# Substitutions in a minibinder against a Halovivax universal stress protein

Target, a universal stress protein from Halovivax: MYEHLLVPTDGSETSTRAAEHAIALARSLDATVHALSVIEGSGQMQRDQLRNDPEAEARDAVEAVERAATAEDVPVTTTLAEGAPADAIHDRVATADADLIVMGTDNRTGVGRVLNPSVAEDVQEHSSIPVLTIPNPGE

Starting minibinder: SMEIVIAADGGRAYAYLADGGILEGEIRFPTPKEPDEDEEERRERVSRRLREALRVLRILAEYLERERARRQ

Computed backbone of the complex, before any changes:
């Protein structure tokens, strides 16, 4: 049965919705949520802002999941990783002993900045464990 | 109707709204053949993966139904 849920997150609405679903599942399954954010190069989020700090953004993303899980009394860990998102996800599956990946997807309305379809497809194609995808309704 | 339906097809299971067919969640579960696994062992492993996936989707469906009721 599922005991360790890997939850990739970038703080987007799509990934946040998936994390909320994962927390609800973990509560019912008595599972732990392992929140993971990948520190990518600056291009996608690059703006001429006072703070252009991809590491801080990734940390904020996993801390939001941690706060939500803690509010529901669900055990949670947080991890930051660098590199290609699919590789980081597969590496964390091994280190967390994860048995389910829970990810958000955009539906057919567009491409998300962090959870684009090619990352989810790559994860699904190469995963050794089940992958639950949560579509964003796309309002 | 706000009923959520669960179905399975070829290594995946999914939950959708009966009215309109709107997808709410999908699990893909890999079932590659394991070393020295015979056909009966594989069938049992695939069945177990499916049952586990269906349980996850039932929990998700109950959560979503509660969330919809709460927003009414």
């Amino acid at each position: 049965m599922y005991e360790h849920l890997l939850v990739p997150t970038d703080g987007s609405e799509t990934s946040t919705r998936a994390a909320e679903h994962a927390i609800a599942l973990a509560r019912s399954l008595d599972a732990t949520v392992h929140a993971l954010s990948v520190i990518e190069g600056s291009g996608q989020m690059q703006r001429d802002q006072l703070r252009n700090d991809p590491e801080a953004e990734a940390r904020d993303a996993v801390e939001a999941v941690e706060r939500a899980a803690t509010a529901e009394d669900v055990p949670v860990t947080t991890t930051l990783a660098e590199g290609a998102p699919a590789d980081a996800i597969h590496d964390r599956v091994a280190t967390a002993d994860a048995d389910l990946i829970v990810m958000g997807t955009d539906n057919r309305t567009g491409v998300g900045r962090v959870l684009n379809p090619s990352v989810a497809e790559d994860v699904q194609e190469h995963s050794s464990i089940p992958v639950l995808t949560i579509p964003n309704p796309g309002e | 109707s706000m009923e959520i339906v669960i179905a399975a097809d070829g290594g995946r299971a999914y939950a959708y709204l009966a009215d309109g067919g709107i997808l709410e969640g999908e699990i893909r579960f890999p079932t590659p053949k394991e070393p020295d696994e015979d056909e009966e062992e594989r069938r049992e492993r695939v069945s177990r993966r499916l049952r586990e996936a269906l349980r996850v989707l039932r929990i998700l469906a109950e959560y979503l139904e509660r969330e919809r009721a709460r927003r009414q």

All structures were predicted, and effects on binding were inferred from those models rather than measured.

## The binder helix

The first mutant carried isoleucine in place of Val56, a helix residue that rested against target Tyr2 and Leu25. With this swap, the binder ended up stronger in the prediction, and the mutant became the baseline. Ile56 kept both partners, probably filling the hydrophobic site more fully, while binder Glu52 gained a hydrogen bond to target Tyr2.

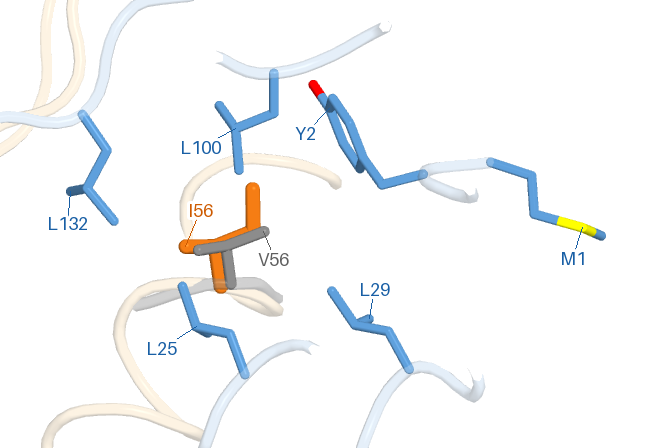
Isoleucine (orange) in place of Val56 (gray), with target residues in blue, including Tyr2 and Leu25. The close-ups each come from a single predicted structure, whose polar contacts are dashed; the text goes by what most predictions agree on, which may be fewer bonds.

Threonine was tried in place of Leu64, which grazed target Arg17 and His21. The effect on predicted binding was detrimental. Thr64 only brushed His21, and a small, polar, β-branched residue may suit this helical position less well.

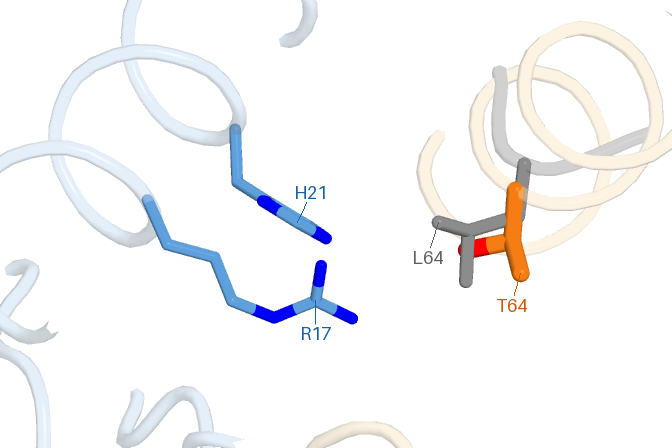
Threonine in place of Leu64, near target Arg17 and His21.

Lysine in place of Arg49 altered a helix residue that lightly touched target Tyr2 and Pro130. It hurt predicted binding. Lys49 made no lasting contact, and binder Pro30 left target Ile129 and Pro130, suggesting that arginine's reach helped seat this region.

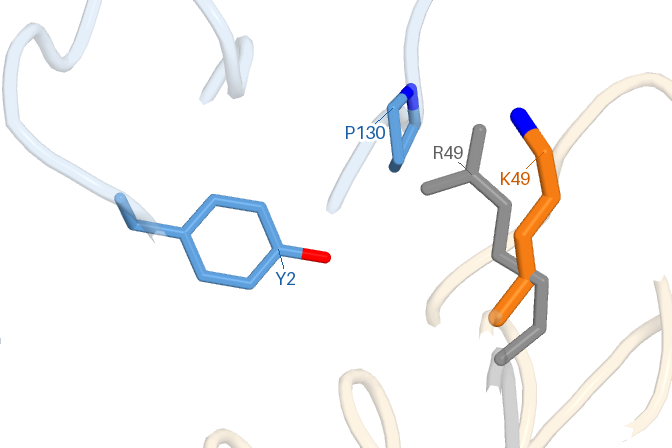
Lysine in place of Arg49, near target Tyr2 and Pro130.

## The paired strand and the helix beside it

Phenylalanine was put in place of Arg28, which lay against target Gln124 and paired its backbone with Val131 in a target strand. Predicted binding was weakened relative to the baseline. Phe28 kept both interactions, so its own contacts did not explain the loss, although binder Pro30 lost contact with target Pro130.

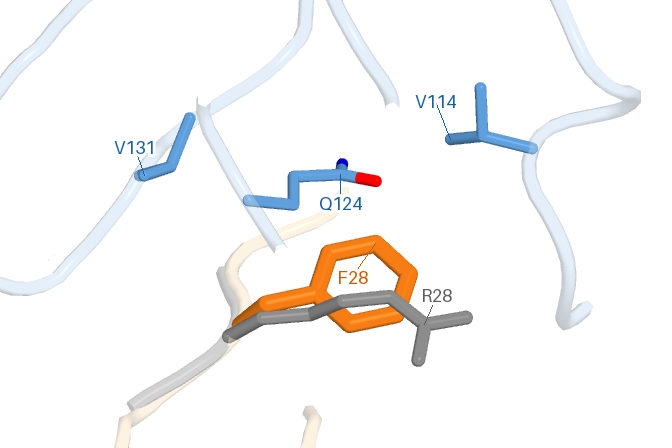
Phenylalanine in place of Arg28, with target Val114, Gln124 and Val131.

One mutant combined isoleucine in place of Leu57, which skimmed target Leu132, with glutamate in place of Leu60, which nestled against target His21, Leu25 and Leu132. The binder came out weaker in the prediction. Ile57 still skimmed Leu132, while Glu60 hydrogen-bonded to His21 but lost both leucines. A charge in this hydrophobic patch was a plausible cause, though the substitutions were not separated.

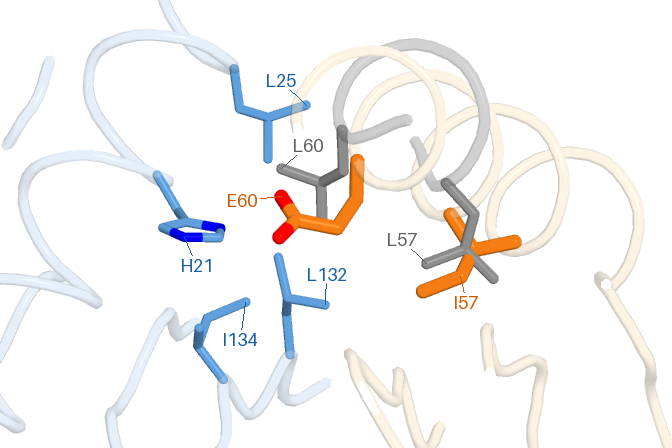
Glutamate in place of Leu60 and isoleucine in place of Leu57, with target His21, Leu25, Leu132 and Ile134.

Aspartate was tested in place of Glu26, a strand residue whose backbone bonded to target Thr133. The effect on predicted binding was strongly detrimental. Asp26 retained that pairing and added a hydrogen bond to target Gln124. Its contacts thus left the drop unexplained, although aspartate generally favors β-strands poorly.

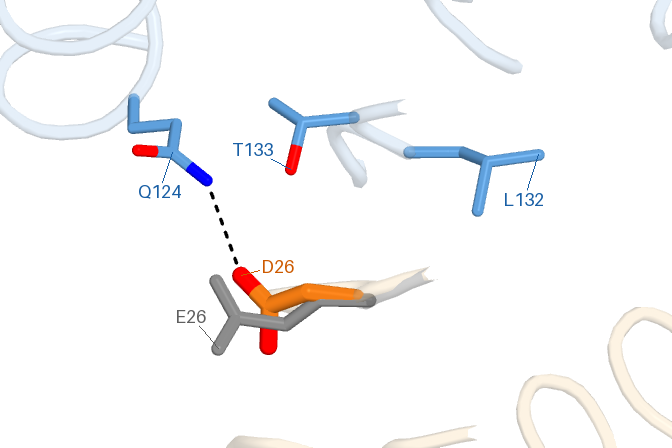
Aspartate in place of Glu26, with target Gln124, Leu132 and Thr133.

Alanine in place of Arg28, beside target Gln124 and Val131, was paired with valine in place of Ile56, against target Tyr2 and Leu25. Together they hurt predicted binding. Ala28 kept the backbone pairing but lost Gln124, and binder Glu52 no longer bonded to Tyr2. Because Val56 reversed the earlier gain, the alanine's share was unclear.

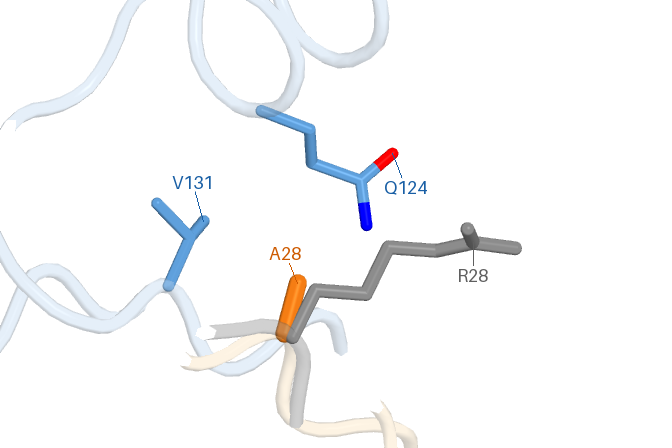
Alanine in place of Arg28, with target Gln124 and Val131.

Leucine in place of Gly25, which lay lightly along target Thr133, Ile134 and Pro135, accompanied arginine in place of Ile56, the partner of target Tyr2 and Leu25. Predicted binding was greatly weakened, and the complex could not be modelled reliably. Crowding at the strand or a charge in the hydrophobic site could each have been responsible.

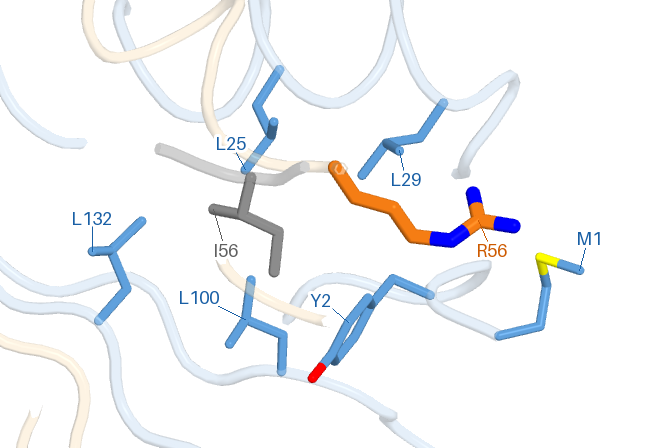
Arginine in place of Ile56, with target residues including Tyr2, Leu25 and Leu29.

Leucine was introduced in place of Phe29, a strand residue resting on Pro130 in a target loop. This left the binder weaker in the prediction. The leucine still met Pro130, but an aromatic face probably covers a proline ring better.

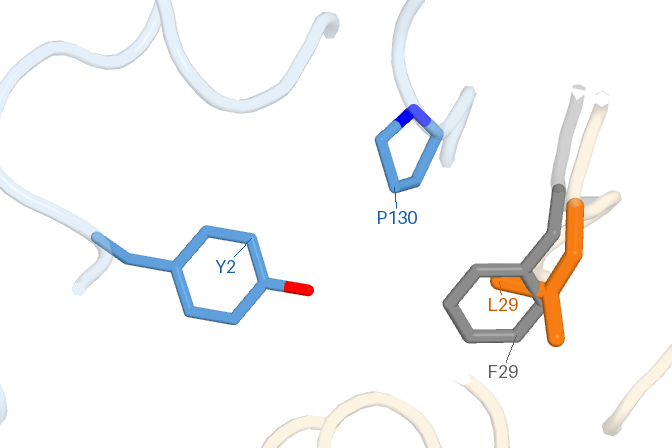
Leucine in place of Phe29, with target Tyr2 and Pro130.

Leucine in place of Glu26, which paired with target Thr133, was combined with isoleucine in place of Leu60, which contacted target His21, Leu25 and Leu132. The effect on predicted binding was about neutral, and neither was retained. Leu26 preserved the backbone bonds, and Ile60 kept only His21. Position 26 apparently did not require a charge, though opposing effects could have cancelled.

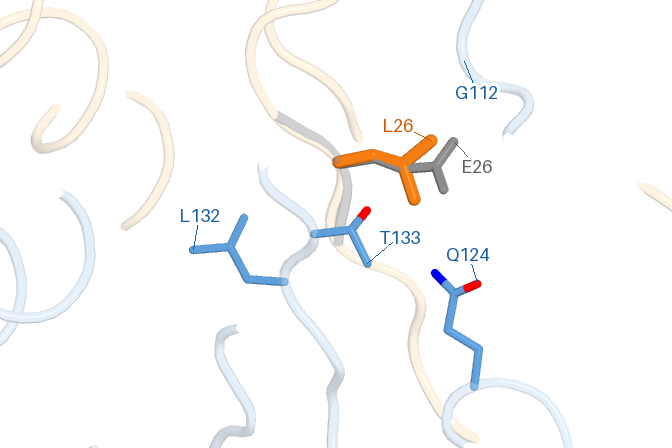
Leucine in place of Glu26, with target Gly112, Gln124, Leu132 and Thr133.

## Around target Pro135 and Gln124

Glutamine in place of Leu23 changed the strand residue that sat on target Pro135. It hurt predicted binding. Gln23 scarcely reached the proline, consistent with the loss of a useful hydrophobic contact.

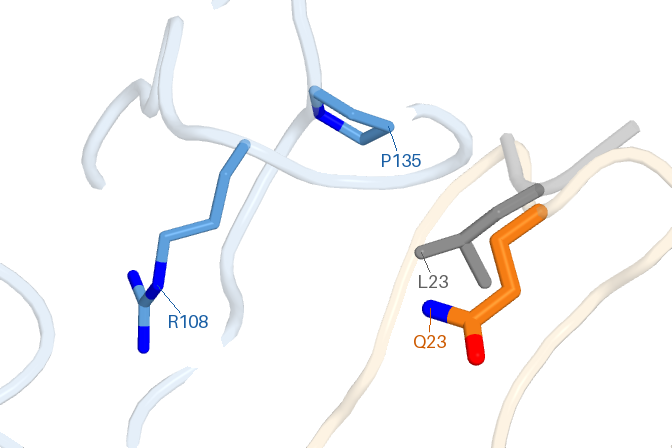
Glutamine in place of Leu23, with target Arg108 and Pro135.

Asparagine was also tried in place of Leu23, against target Pro135. Predicted binding was weakened relative to the baseline. Asn23 contacted target Thr109 instead, so neither amide reproduced leucine's nonpolar fit on the proline.

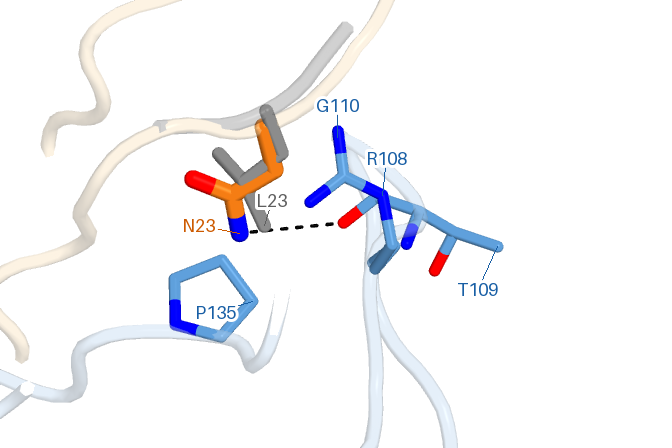
Asparagine in place of Leu23, with target Arg108, Thr109, Gly110 and Pro135.

Isoleucine was put in place of Arg12, which reached from the binder's second strand to hydrogen-bond with the backbone of target Gln124. The mutant was predicted to bind much like the baseline and was not kept. Ile12 had no persistent target contact, suggesting that the bond contributed little.

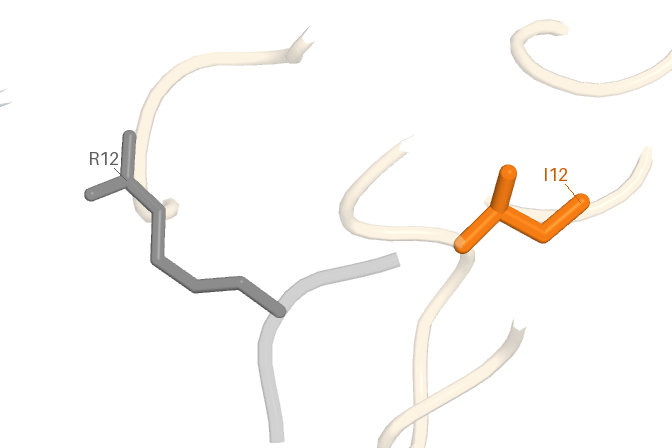
Isoleucine in place of Arg12, with the old binder overlaid on the new pose and no target residue near enough to draw.

## The target helix at His21 and Ala24

Arginine was tested in place of Tyr63, a helix residue lying over target His21 and Ala24. The effect on predicted binding was strongly detrimental. Arg63 kept both partners, reached target Glu20 and hydrogen-bonded to His21, but binder Leu60 lost target Leu25. The added polar contacts apparently could not replace the aromatic ring.

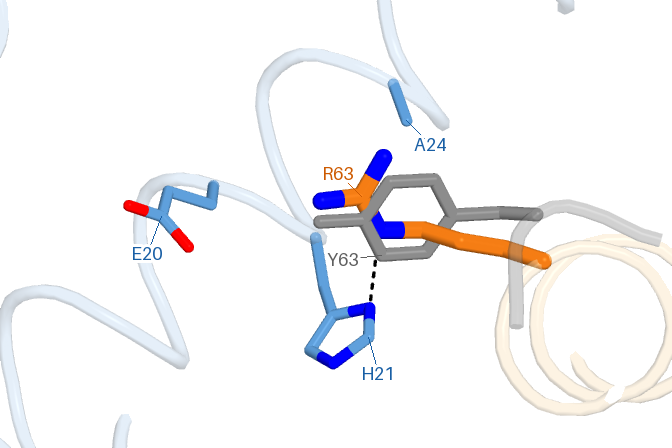
Arginine in place of Tyr63, with target Glu20, His21 and Ala24.

Threonine in place of Tyr63 probed the same site over target His21 and Ala24. It hurt predicted binding. Thr63 reached only Ala24, and binder Leu60 lost target Leu25 and Leu132. Both replacements suggested that the ring helped seat the binder helix.

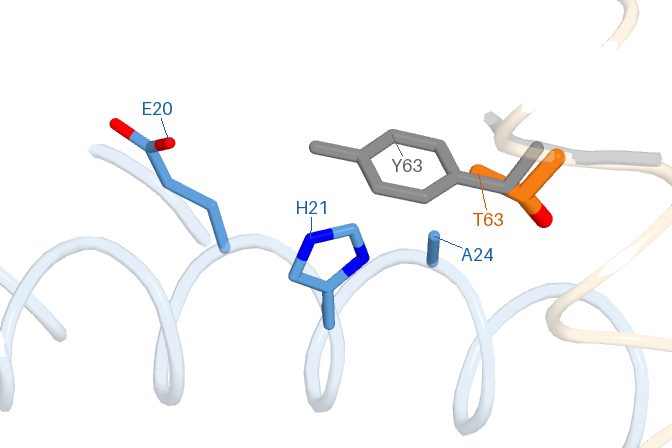
Threonine in place of Tyr63, with target Glu20, His21 and Ala24.

## The binder sheet

Histidine in place of Arg12, which bonded to the backbone of target Gln124, was combined with leucine in place of Glu24, which formed a salt bridge with target Arg17. Predicted binding was improved, and this mutant became the baseline. His12 kept the hydrogen bond, while Leu24 gave up the bridge and grazed target Ile134 and Pro135. Binder Glu26 gained a bond to Gln124, and binder Arg49 settled onto target Pro130. The bridge appeared dispensable, but neither substitution could be credited alone.

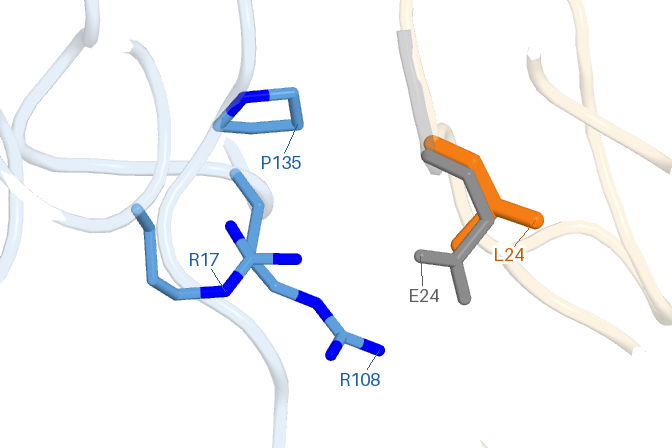
Leucine in place of Glu24, with target Arg17, Arg108 and Pro135.

Tyrosine was tried in place of His12, which bonded to the backbone of target Gln124. The binder ended up about level with the baseline in the prediction, so histidine stayed. Tyr12 bonded to the backbone of target Glu125 instead, again suggesting a tolerant position.

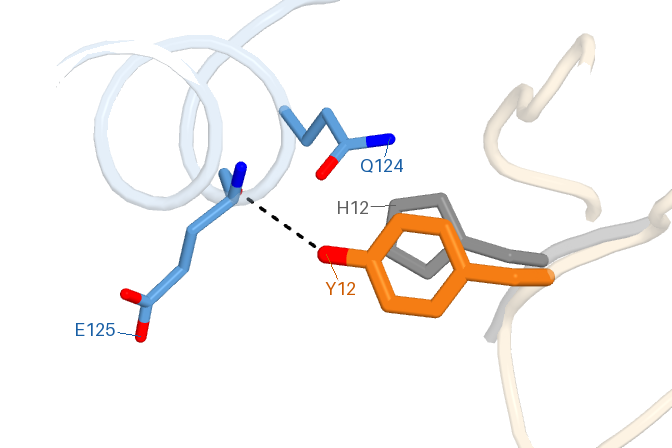
Tyrosine in place of His12, with target Gln124 and Glu125.

Tyrosine was put in place of Ile27, a strand residue in contact with target Leu132. The effect on predicted binding was favorable, and the mutant became the baseline. Tyr27 lay against target Leu100 and Pro130 and hydrogen-bonded to target Tyr2. Its longer side chain probably suited a hydrophobic site with a polar partner at the rim.

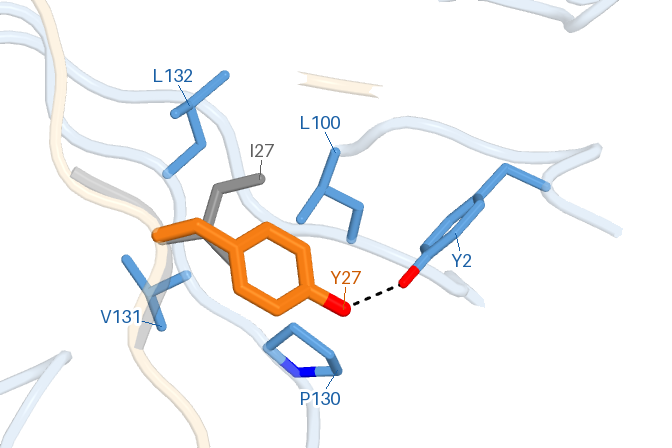
Tyrosine in place of Ile27, with target Tyr2, Leu100, Pro130, Val131 and Leu132.

Aspartate in place of Phe29 replaced the ring lying on target Pro130. It hurt predicted binding severely. Asp29 still touched the proline, but binder Arg49 no longer did, and binder His12 and Glu26 lost their bonds to target Gln124. A small charged residue was presumably an even poorer cover for proline than leucine.

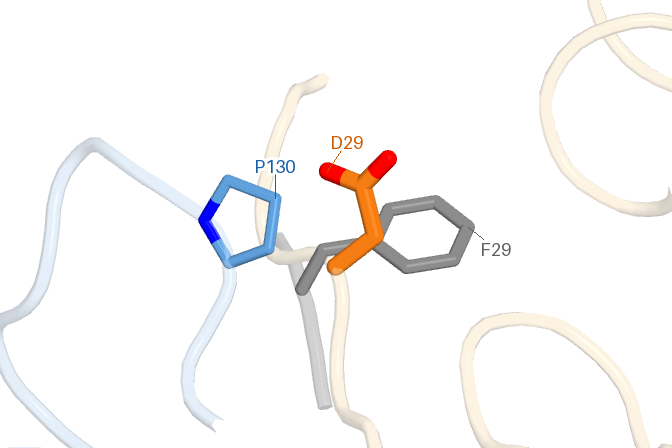
Aspartate in place of Phe29, with target Pro130.

## The resulting interface

The best design carried His12, Leu24, Tyr27 and Ile56. Its interface was modelled with confidence, and it was predicted to bind far better than the starting design.

Final sequence: SMEIVIAADGGHAYAYLADGGILLGEYRFPTPKEPDEDEEERRERVSRRLREALRILRILAEYLERERARRQ

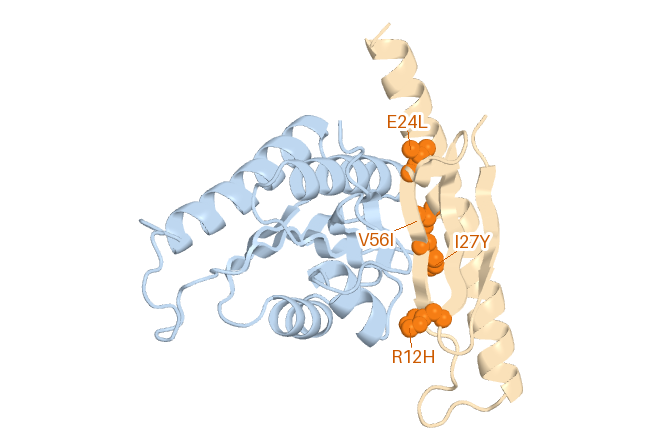
The final complex, with the target pale blue, the binder pale orange and the side chains that differ from the start as orange spheres.

The predictions favored a binder strand paired with target Val131 and Thr133 through the backbone of positions 28 and 26. Along that strand, they preferred leucine at 23 on target Pro135, phenylalanine at 29 on target Pro130, and tyrosine at 27 reaching target Tyr2, Leu100 and Pro130. Arginine was the best residue tried at 28, and position 12 was permissive.

On the binder helix, they favored isoleucine at 56 against target Tyr2 and Leu25, hydrophobic residues at 60 and 64 beside target His21, tyrosine at 63 over target His21 and Ala24, and arginine at 49 near target Pro130. They disfavored aspartate at 26 or 29, amides at 23, and arginine or threonine at 63. Charges at 56 or 60 and bulk at 25 were also suspect, though seen only in double mutants. Added hydrogen bonds generally did not make up for lost hydrophobic or aromatic packing in these models.